Side-chain swaps in an antibody Fv directed at ribosomal protein S24e

The target was 30S ribosomal protein S24e from a Candidatus Woesearchaeota archaeon: MELIVKNEKENGLLGRKEVTGTLAFSERTPSNKEVTEALSKKFNVPTEQVTVKHIYGSFGGITGTFDAHIYSSKEQMKKVEPKKKEKKADANAPAAK

The starting antibody Fv, numbered sequentially along each chain, was: VH: QVQLVQSGAEVKKPGSSVKVSCKASGGTFISDEYSWVRQAPGQGLEWMGWITRSSGTTNYAQKFQGRVIITADESSNTAYMELNSLKSEDTAVYYCAKTVFIIIFDGSVSEIRVLDIWGQGTMVTVSS VL: DIVLTQTPLSLPVSLGDQASISCRSSQSLVDSNGYTYLHWYLQKPGQSPKLLIYKVSKRFSGVPDRFSGSGSGTDFTLKISRVEAEDLGVYFCSQLGSNDGGTFGAGTKLELK

In silico complex, binder last:
Amino acid sequence: MELIVKNEKENGLLGRKEVTGTLAFSERTPSNKEVTEALSKKFNVPTEQVTVKHIYGSFGGITGTFDAHIYSSKEQMKKVEPKKKEKKADANAPAAK
Amino acid sequence: QVQLVQSGAEVKKPGSSVKVSCKASGGTFISDEYSWVRQAPGQGLEWMGWITRSSGTTNYAQKFQGRVIITADESSNTAYMELNSLKSEDTAVYYCAKTVFIIIFDGSVSEIRVLDIWGQGTMVTVSS
Amino acid sequence: DIVLTQTPLSLPVSLGDQASISCRSSQSLVDSNGYTYLHWYLQKPGQSPKLLIYKVSKRFSGVPDRFSGSGSGTDFTLKISRVEAEDLGVYFCSQLGSNDGGTFGAGTKLELK
Repeated sequence: MELIVKNEKENGLLGRKEVTGTLAFSERTPSNKEVTEALSKKFNVPTEQVTVKHIYGSFGGITGTFDAHIYSSKEQMKKVEPKKKEKKADANAPAAK
Repeated sequence: QVQLVQSGAEVKKPGSSVKVSCKASGGTFISDEYSWVRQAPGQGLEWMGWITRSSGTTNYAQKFQGRVIITADESSNTAYMELNSLKSEDTAVYYCAKTVFIIIFDGSVSEIRVLDIWGQGTMVTVSS
Repeated sequence: DIVLTQTPLSLPVSLGDQASISCRSSQSLVDSNGYTYLHWYLQKPGQSPKLLIYKVSKRFSGVPDRFSGSGSGTDFTLKISRVEAEDLGVYFCSQLGSNDGGTFGAGTKLELK
């Protein structure tokens, strides 16, 4: 996988960098995990501070685009990003919902 | 997209110095590495050096070592190239260019440098 | 240190011709990870250079497929399958290593006959 950061925007209010770029790949569109690991190493931040929002591949192609957010801290990411509810917790929760 | 806007043309005497500025604008900014490249009239491109803005680390081409000083000002989003002891053969268009890293991830990370975004160029004429 | 020698220095063409530009390096451009850092730029008249090809053969974003790069070790070629008016200008091969300074070839001017 090859990854190019094309644009980078500082969002001081949300404590994050908003990045977009291109991907080149050999067989399949890269997973969120693969893109997250590459961005983590590029920006020298823990993977927990990287949120890949979208990965777009072309039909039958070997190229794509991505957008992601890179947070200044884990705490800032937790404040801003939607919280994921544990599936186990949801399965145990009564149908009070 | 980042745009690089350079300072205006300059006319200099031999033995003097010139300092060319390169301001990043457009609201989006990759704060990493900038290169300076020059082109004498009717000639090819000549890489002069780069600066990694975040660390202040510089790398100069051997030809310019001791004469070139590349700096950056984070507060103004501006990089500078200063060339000292000017000679007539230093007459050229001076470009700043932003490095784009192509990140190759195949179990490890490798980086390839390319120059994607270039400033408009600054003509520096050295004559007596 | 690394010298890139381009041939020819001038290449007169008619529109629709094939064009082939050679770049030879004084040293191997293969790094310790097995990647070759040979790139091609086009400078159109009155414009700043623009990246066309990176890593020998990979087209940069927005570059038409009539451009192709090939080669290995010290010998590299840029081909244009059918020259269009927008392809006219000066082509430079380039190397930029991870820790070394960069160099450019002297350029090849693609011009109308």

The site comprised the target's N-terminal strand, Met1 to Lys9, and a helix carrying Glu37, Ala38, Lys41 and Lys42. The third heavy-chain loop contacted both, the first lay beside target Glu8, and the light chain met target Glu2. All structures and effects of swaps were inferred by computation, and none was measured.

The model suggested that swapping heavy-chain isoleucine 104 to aspartate and valine 109 to proline left affinity far below that of the start. No reliable pose emerged. The original residues had packed against target Glu2 and Lys41, respectively. Aspartate may have repelled the glutamate, or proline may have distorted the loop.

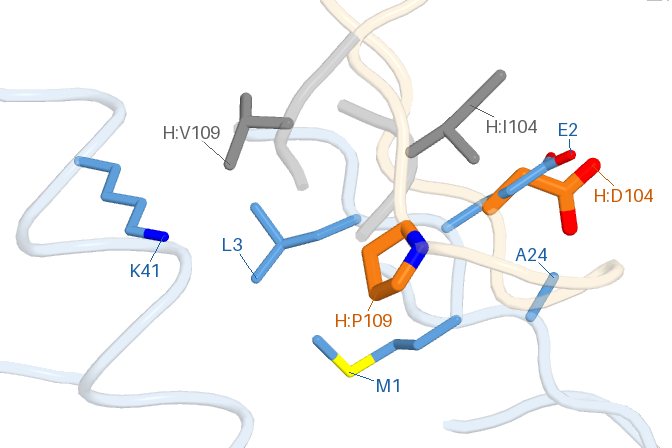
Heavy-chain isoleucine 104 to aspartate and valine 109 to proline, overlaid on the earlier pose near target Glu2 and Lys41, with old side chains gray, new ones orange and target residues blue. In every panel, a dashed line is a polar contact in that particular model; some don't hold up in repeat predictions, and the text doesn't count them.

Evaluating heavy-chain isoleucine 30 to threonine with light-chain tyrosine 37 to proline suggested better binding, and both were carried forward. Ile30 had grazed target Val5, Lys6 and Glu8, whereas Thr30 grazed only Glu8. Neither light-chain residue made steady contact, so the contacts did not explain the gain.

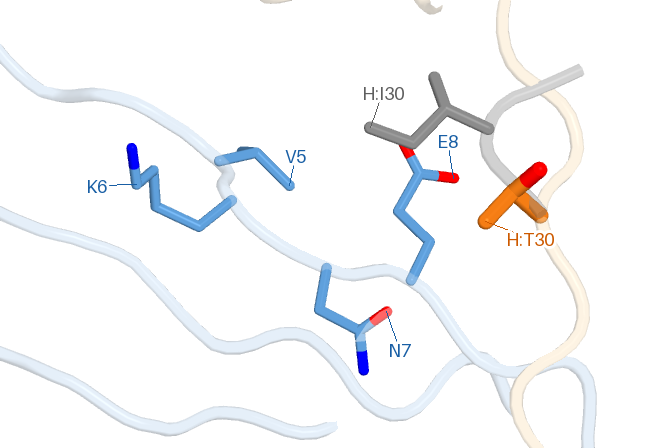
Heavy-chain isoleucine 30 to threonine beside target Val5, Lys6, Asn7 and Glu8.

With heavy-chain serine 31 to glutamate and light-chain lysine 58 to arginine, the complex was predicted to be about as tight as the best design so far, which was retained. Arg58 formed a salt bridge with target Glu2, but Glu31 brought negative charge near target Glu8, and heavy-chain Phe101 lost its packing on target Lys42. These effects may have cancelled.

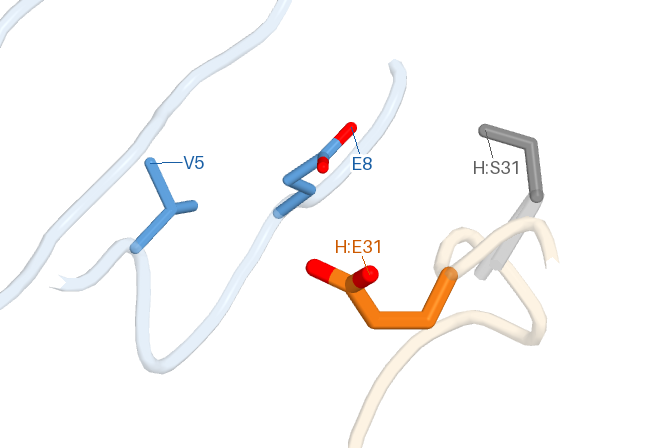
Heavy-chain serine 31 to glutamate near target Val5 and Glu8.

For heavy-chain threonine 28 to histidine with valine 109 to alanine, predicted affinity went down. The new residues still packed against target Lys9 and Lys41, respectively, but heavy-chain Phe101 again lost contact with target Lys42, a possible indirect cost.

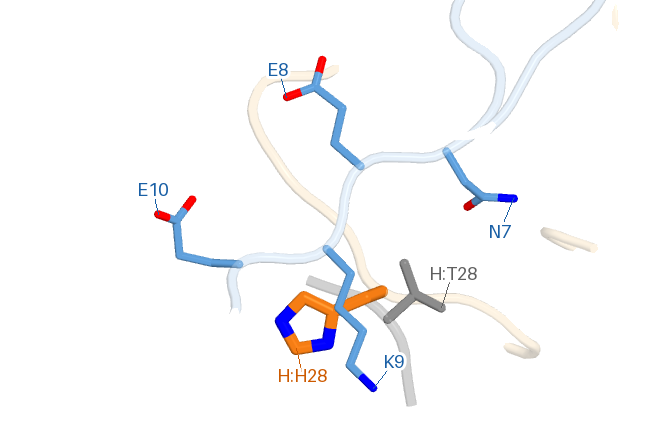
Heavy-chain threonine 28 to histidine beside target Asn7, Glu8 and Lys9.

The variant combining heavy-chain phenylalanine 29 to histidine, isoleucine 102 to methionine, phenylalanine 105 to asparagine and valine 109 to proline was expected to engage the target far more weakly. It had no dependable pose. Ile102 had packed on target Glu2 and Ile4, and Phe105 on target Met1, Glu37 and Ala38, a surface that small, polar asparagine would probably cover poorly.

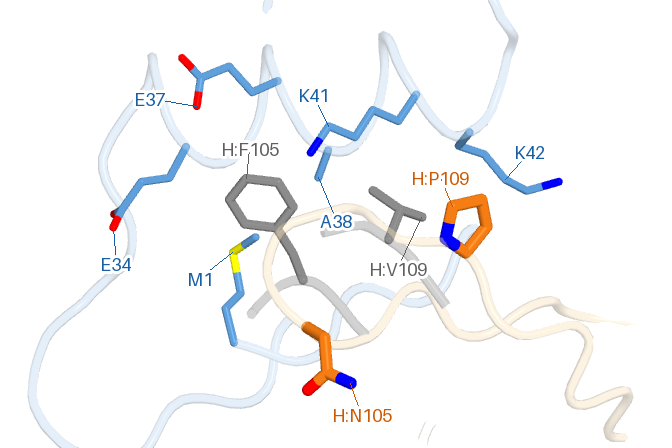
Heavy-chain phenylalanine 105 to asparagine and valine 109 to proline near target Met1, Glu37, Ala38 and Lys41.

The model suggested that heavy-chain serine 31 to threonine with glycine 107 to tyrosine lowered affinity. Faint contacts from Ser31 to target Glu8 and Lys17, and from Gly107 to target Lys41, disappeared. Replacing flexible glycine may also have strained the loop.

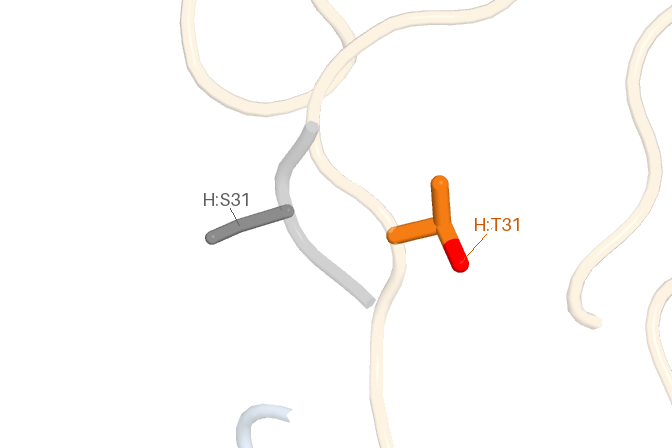
Heavy-chain serine 31 to threonine, with no target residue close enough to draw.

Assessing heavy-chain serine 31 to tyrosine and phenylalanine 105 to isoleucine, with light-chain lysine 55 to leucine and phenylalanine 60 to tyrosine, suggested poorer binding. Ile105 no longer reached target Glu37. Leu55 gave up the salt bridge to target Glu2, although light-chain Lys58 formed one instead, and heavy-chain Ile104 lost its packing there. Tyr60 exchanged packing on target Ile4 for a hydrogen bond to Lys6.

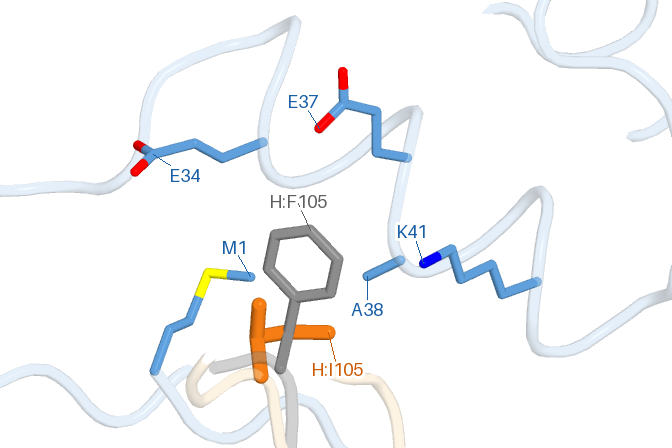
Heavy-chain phenylalanine 105 to isoleucine near target Met1, Glu37 and Ala38.

With heavy-chain isoleucine 104 to valine and light-chain phenylalanine 60 to tyrosine, leucine 96 to aspartate and glycine 101 to proline, the complex was predicted to be far tighter, and all four were kept. Val104 still packed against target Glu2. Tyr60 now retained packing on target Ile4 while its hydroxyl bonded to Lys6. Heavy-chain Thr30 and Lys98 gained hydrogen bonds to the backbone of target Glu8 and Lys6, respectively. Asp96 and Pro101 made no steady contact, and no single swap could be credited.

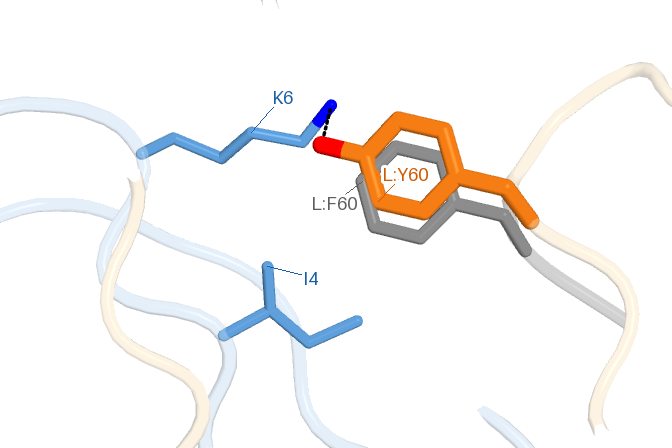
Light-chain phenylalanine 60 to tyrosine beside target Ile4 and Lys6.

For heavy-chain phenylalanine 101 to aspartate with serine 108 to asparagine, predicted affinity fell steeply. Asp101 formed a salt bridge with target Lys42, but lost the ring's packing there and the backbone hydrogen bond to target Val5. Heavy-chain Thr30 also lost its bond to target Glu8. The charge pair apparently could not compensate for looser strand pairing.

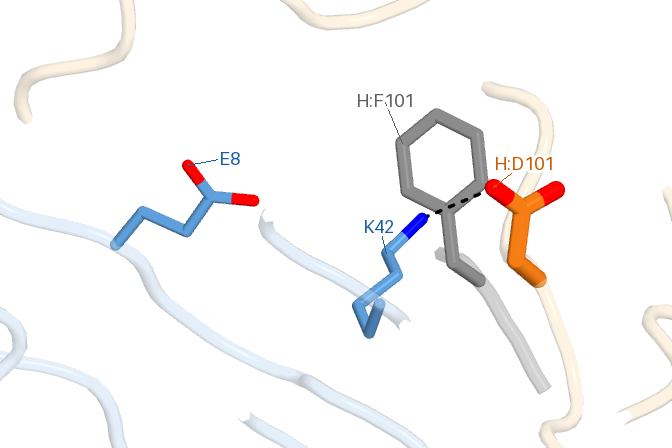
Heavy-chain phenylalanine 101 to aspartate near target Glu8 and Lys42.

The variant with heavy-chain isoleucine 103 to valine and phenylalanine 105 to tyrosine was expected to engage the target more strongly, and became the best design so far. Val103 shed packing on target Leu3 and Val5 but kept its backbone bond to Leu3. Tyr105 preserved the ring's contacts, added packing on target Lys41 and hydrogen-bonded to Glu37, plausibly through its new hydroxyl.

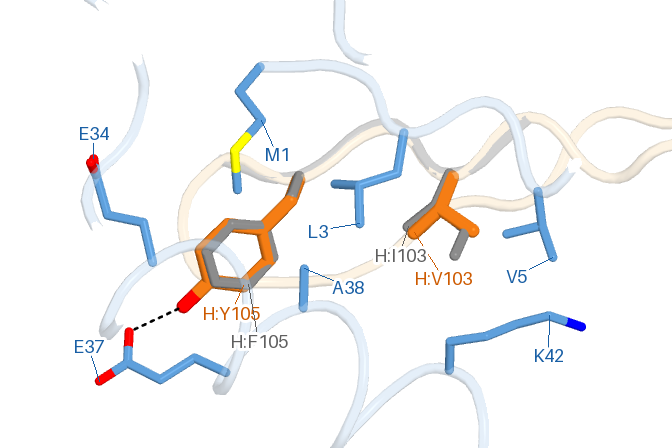
Heavy-chain phenylalanine 105 to tyrosine and isoleucine 103 to valine near target Met1, Leu3, Glu37 and Lys42.

The model suggested that heavy-chain phenylalanine 101 to methionine with aspartate 116 to glycine left affinity much lower. Met101 only brushed the target, without the backbone bond to Val5, and Gly116 could not form the salt bridge to target Lys6. Heavy-chain Thr30 and Lys98 also lost their bonds to the strand's backbone.

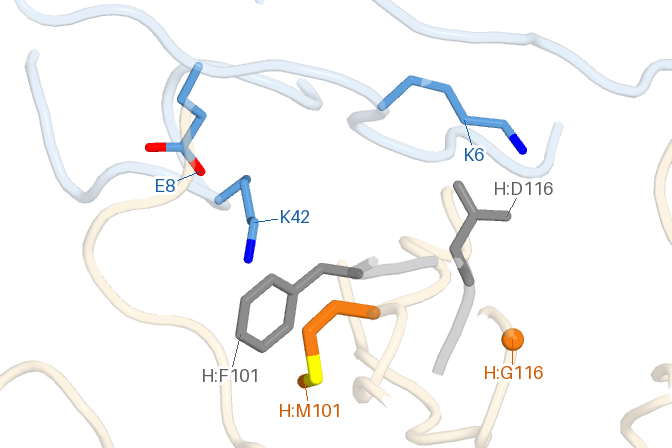
Heavy-chain phenylalanine 101 to methionine and aspartate 116 to glycine near target Lys6 and Lys42.

Evaluating heavy-chain threonine 28 to tyrosine, phenylalanine 29 to tryptophan, valine 100 to methionine and tyrosine 105 to phenylalanine suggested much poorer binding. Trp29 and Met100 gained packing on target Glu8 and Ile4, respectively. However, Phe105 lacked the hydrogen bond to target Glu37, and heavy-chain Lys98 lost its bonds to target Lys6 and Asn7. The added bulk may have displaced these polar contacts along the strand.

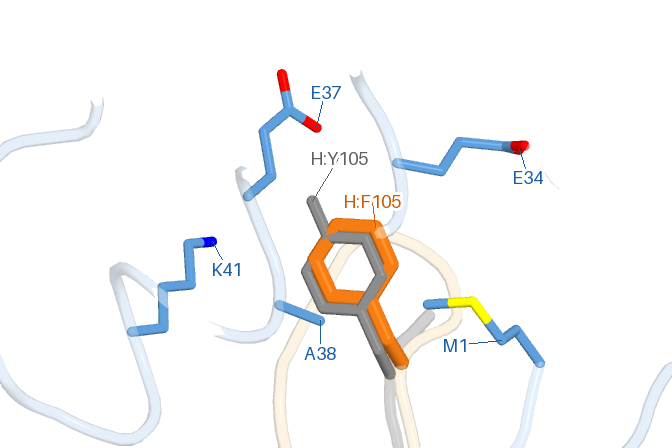
Heavy-chain tyrosine 105 to phenylalanine near target Met1, Glu37 and Lys41.

With heavy-chain valines 100, 103 and 104 each swapped to isoleucine, and tyrosine 105 to phenylalanine, the complex was predicted to be less tight. Ile100 added packing on target Ile4 and Lys6, and Ile103 on target Val5. Phe105 kept the ring's packing but not the bond to target Glu37, which the extra nonpolar contact seemingly did not replace.

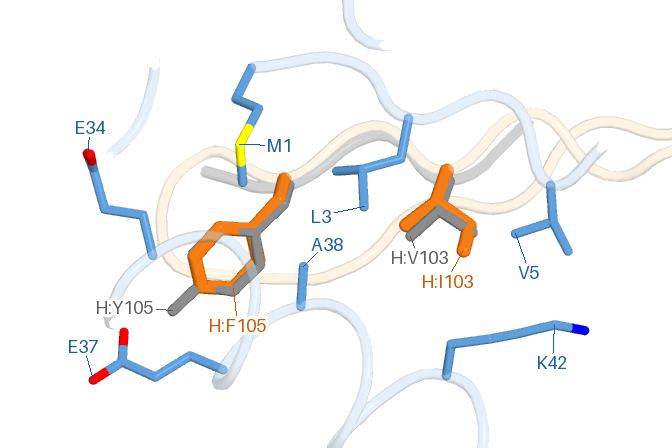
Heavy-chain tyrosine 105 to phenylalanine and valine 103 to isoleucine near target Val5, Glu37 and Lys42.

For heavy-chain aspartate 32 to asparagine with tyrosine 105 to glycine, predicted affinity dropped sharply. Asn32 grazed target Glu8 as before. Gly105 lost all contact with the target helix and its backbone bond to Met1, making the missing ring the likelier cause.

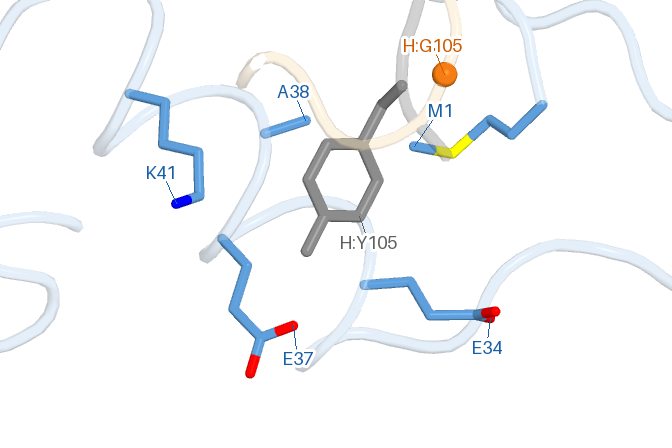
Heavy-chain tyrosine 105 to glycine near target Met1, Glu37, Ala38 and Lys41.

The variant with heavy-chain threonine 30 to serine, valine 103 to isoleucine, valine 104 to aspartate and tyrosine 105 to phenylalanine was expected to engage the target far more weakly. It could not be placed with confidence. Both variants carrying Asp104 shared this result, consistent with repulsion from target Glu2, though neither isolated that swap.

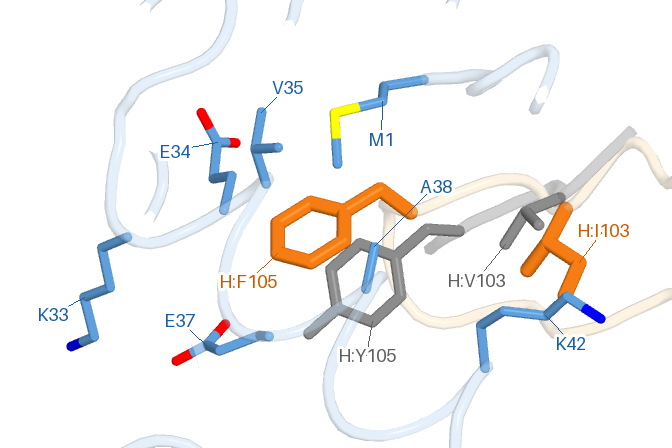
Heavy-chain tyrosine 105 to phenylalanine and valine 103 to isoleucine, overlaid on the earlier pose near target Met1, Glu37 and Lys42.

The model suggested that heavy-chain threonine 30 to histidine, serine 31 to tyrosine, tyrosine 105 to glutamine and aspartate 116 to tyrosine greatly reduced affinity. The pose was uncertain. The swaps replaced residues that had held target Glu8, Met1, Glu37 and Lys6, so several anchors were probably disturbed together.

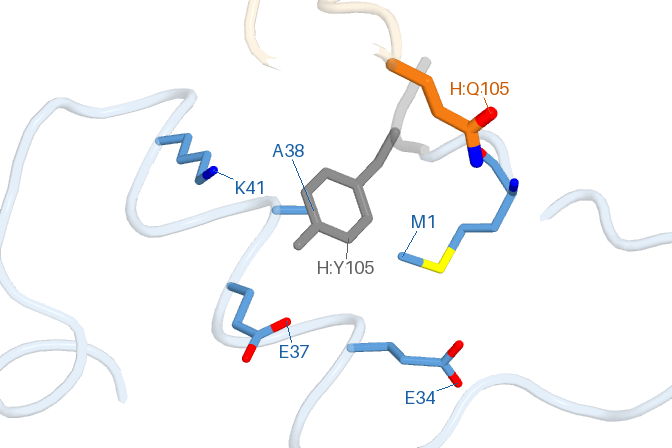
Heavy-chain tyrosine 105 to glutamine, overlaid on the earlier pose near target Met1, Glu37 and Ala38.

Assessing heavy-chain aspartate 32 to isoleucine with light-chain tyrosine 54 to proline suggested much poorer binding. Ile32 remained peripheral, while Pro54 lost the tyrosine's hydrogen bond to target Glu2 and its packing on Ile4. Heavy-chain Thr30 also lost its bond to target Glu8. Despite lying in the framework, Tyr54 appeared to support the interface.

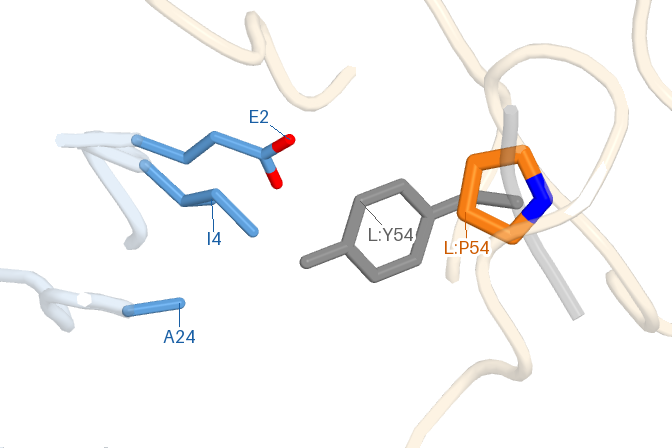
Light-chain tyrosine 54 to proline beside target Glu2 and Ile4.

With heavy-chain threonine 28 to glutamate, aspartate 32 to arginine, phenylalanine 101 to aspartate and valine 109 to glutamate, the complex was predicted to be far less tight. No credible pose was found. Although each new charge was opposite to that of a nearby target residue, three replaced side chains that had packed against target Lys9, Lys42 and Lys41, suggesting that charge matching could not substitute for packing.

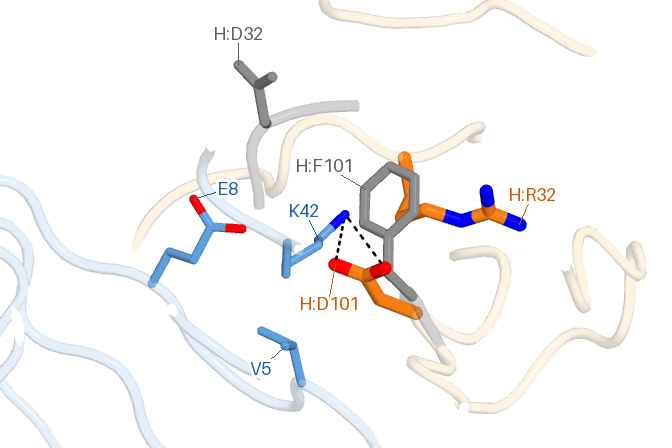
Heavy-chain phenylalanine 101 to aspartate and aspartate 32 to arginine near target Val5, Glu8 and Lys42.

The best design overall carried heavy-chain Thr30, Val103, Val104 and Tyr105 with light-chain Pro37, Tyr60, Asp96 and Pro101. It had a confidently modelled interface and was predicted to bind far better than the start: VH: QVQLVQSGAEVKKPGSSVKVSCKASGGTFTSDEYSWVRQAPGQGLEWMGWITRSSGTTNYAQKFQGRVIITADESSNTAYMELNSLKSEDTAVYYCAKTVFIVVYDGSVSEIRVLDIWGQGTMVTVSS VL: DIVLTQTPLSLPVSLGDQASISCRSSQSLVDSNGYTPLHWYLQKPGQSPKLLIYKVSKRYSGVPDRFSGSGSGTDFTLKISRVEAEDLGVYFCSQDGSNDPGTFGAGTKLELK

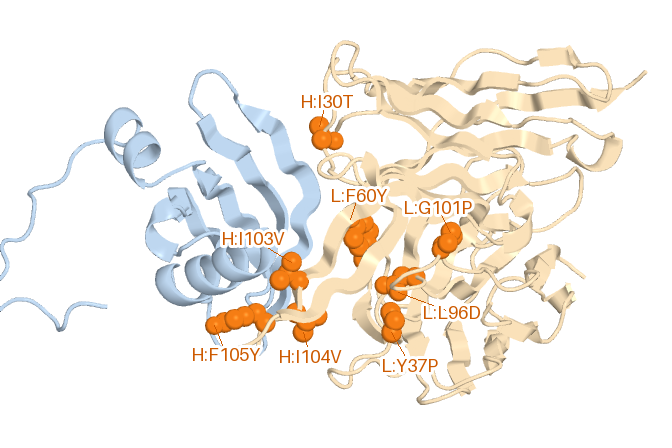
The final complex, with the target pale blue, the binder pale orange and side chains that differ from the start as orange spheres.

Taken together, the predictions favored a binder that paired with the target's first strand, through backbone bonds from heavy-chain residues 105, 103, 101 and 30 to target Met1, Leu3, Val5 and Glu8. On the heavy chain, they favored an aromatic ring at 101 against target Lys42, compact nonpolar side chains at 102 to 104 and 109, and a tyrosine at 105 spanning target Met1 and the helix while bonding to Glu37.

Around this core, the preferred design used heavy-chain Lys98 to bond to target Lys6 and Asn7, and Asp116 and Glu111 to pair with target Lys6 and Lys42. Light-chain Tyr54 and Lys55 held target Glu2, and Tyr60 bridged target Ile4 and Lys6. The predictions disfavored acid at heavy-chain 104, loss of the rings at heavy-chain 101 and 105, bulkier residues at heavy-chain 28, and proline at heavy-chain 109 or light-chain 54. Because swaps were always made in groups, each of these preferences remained an inference.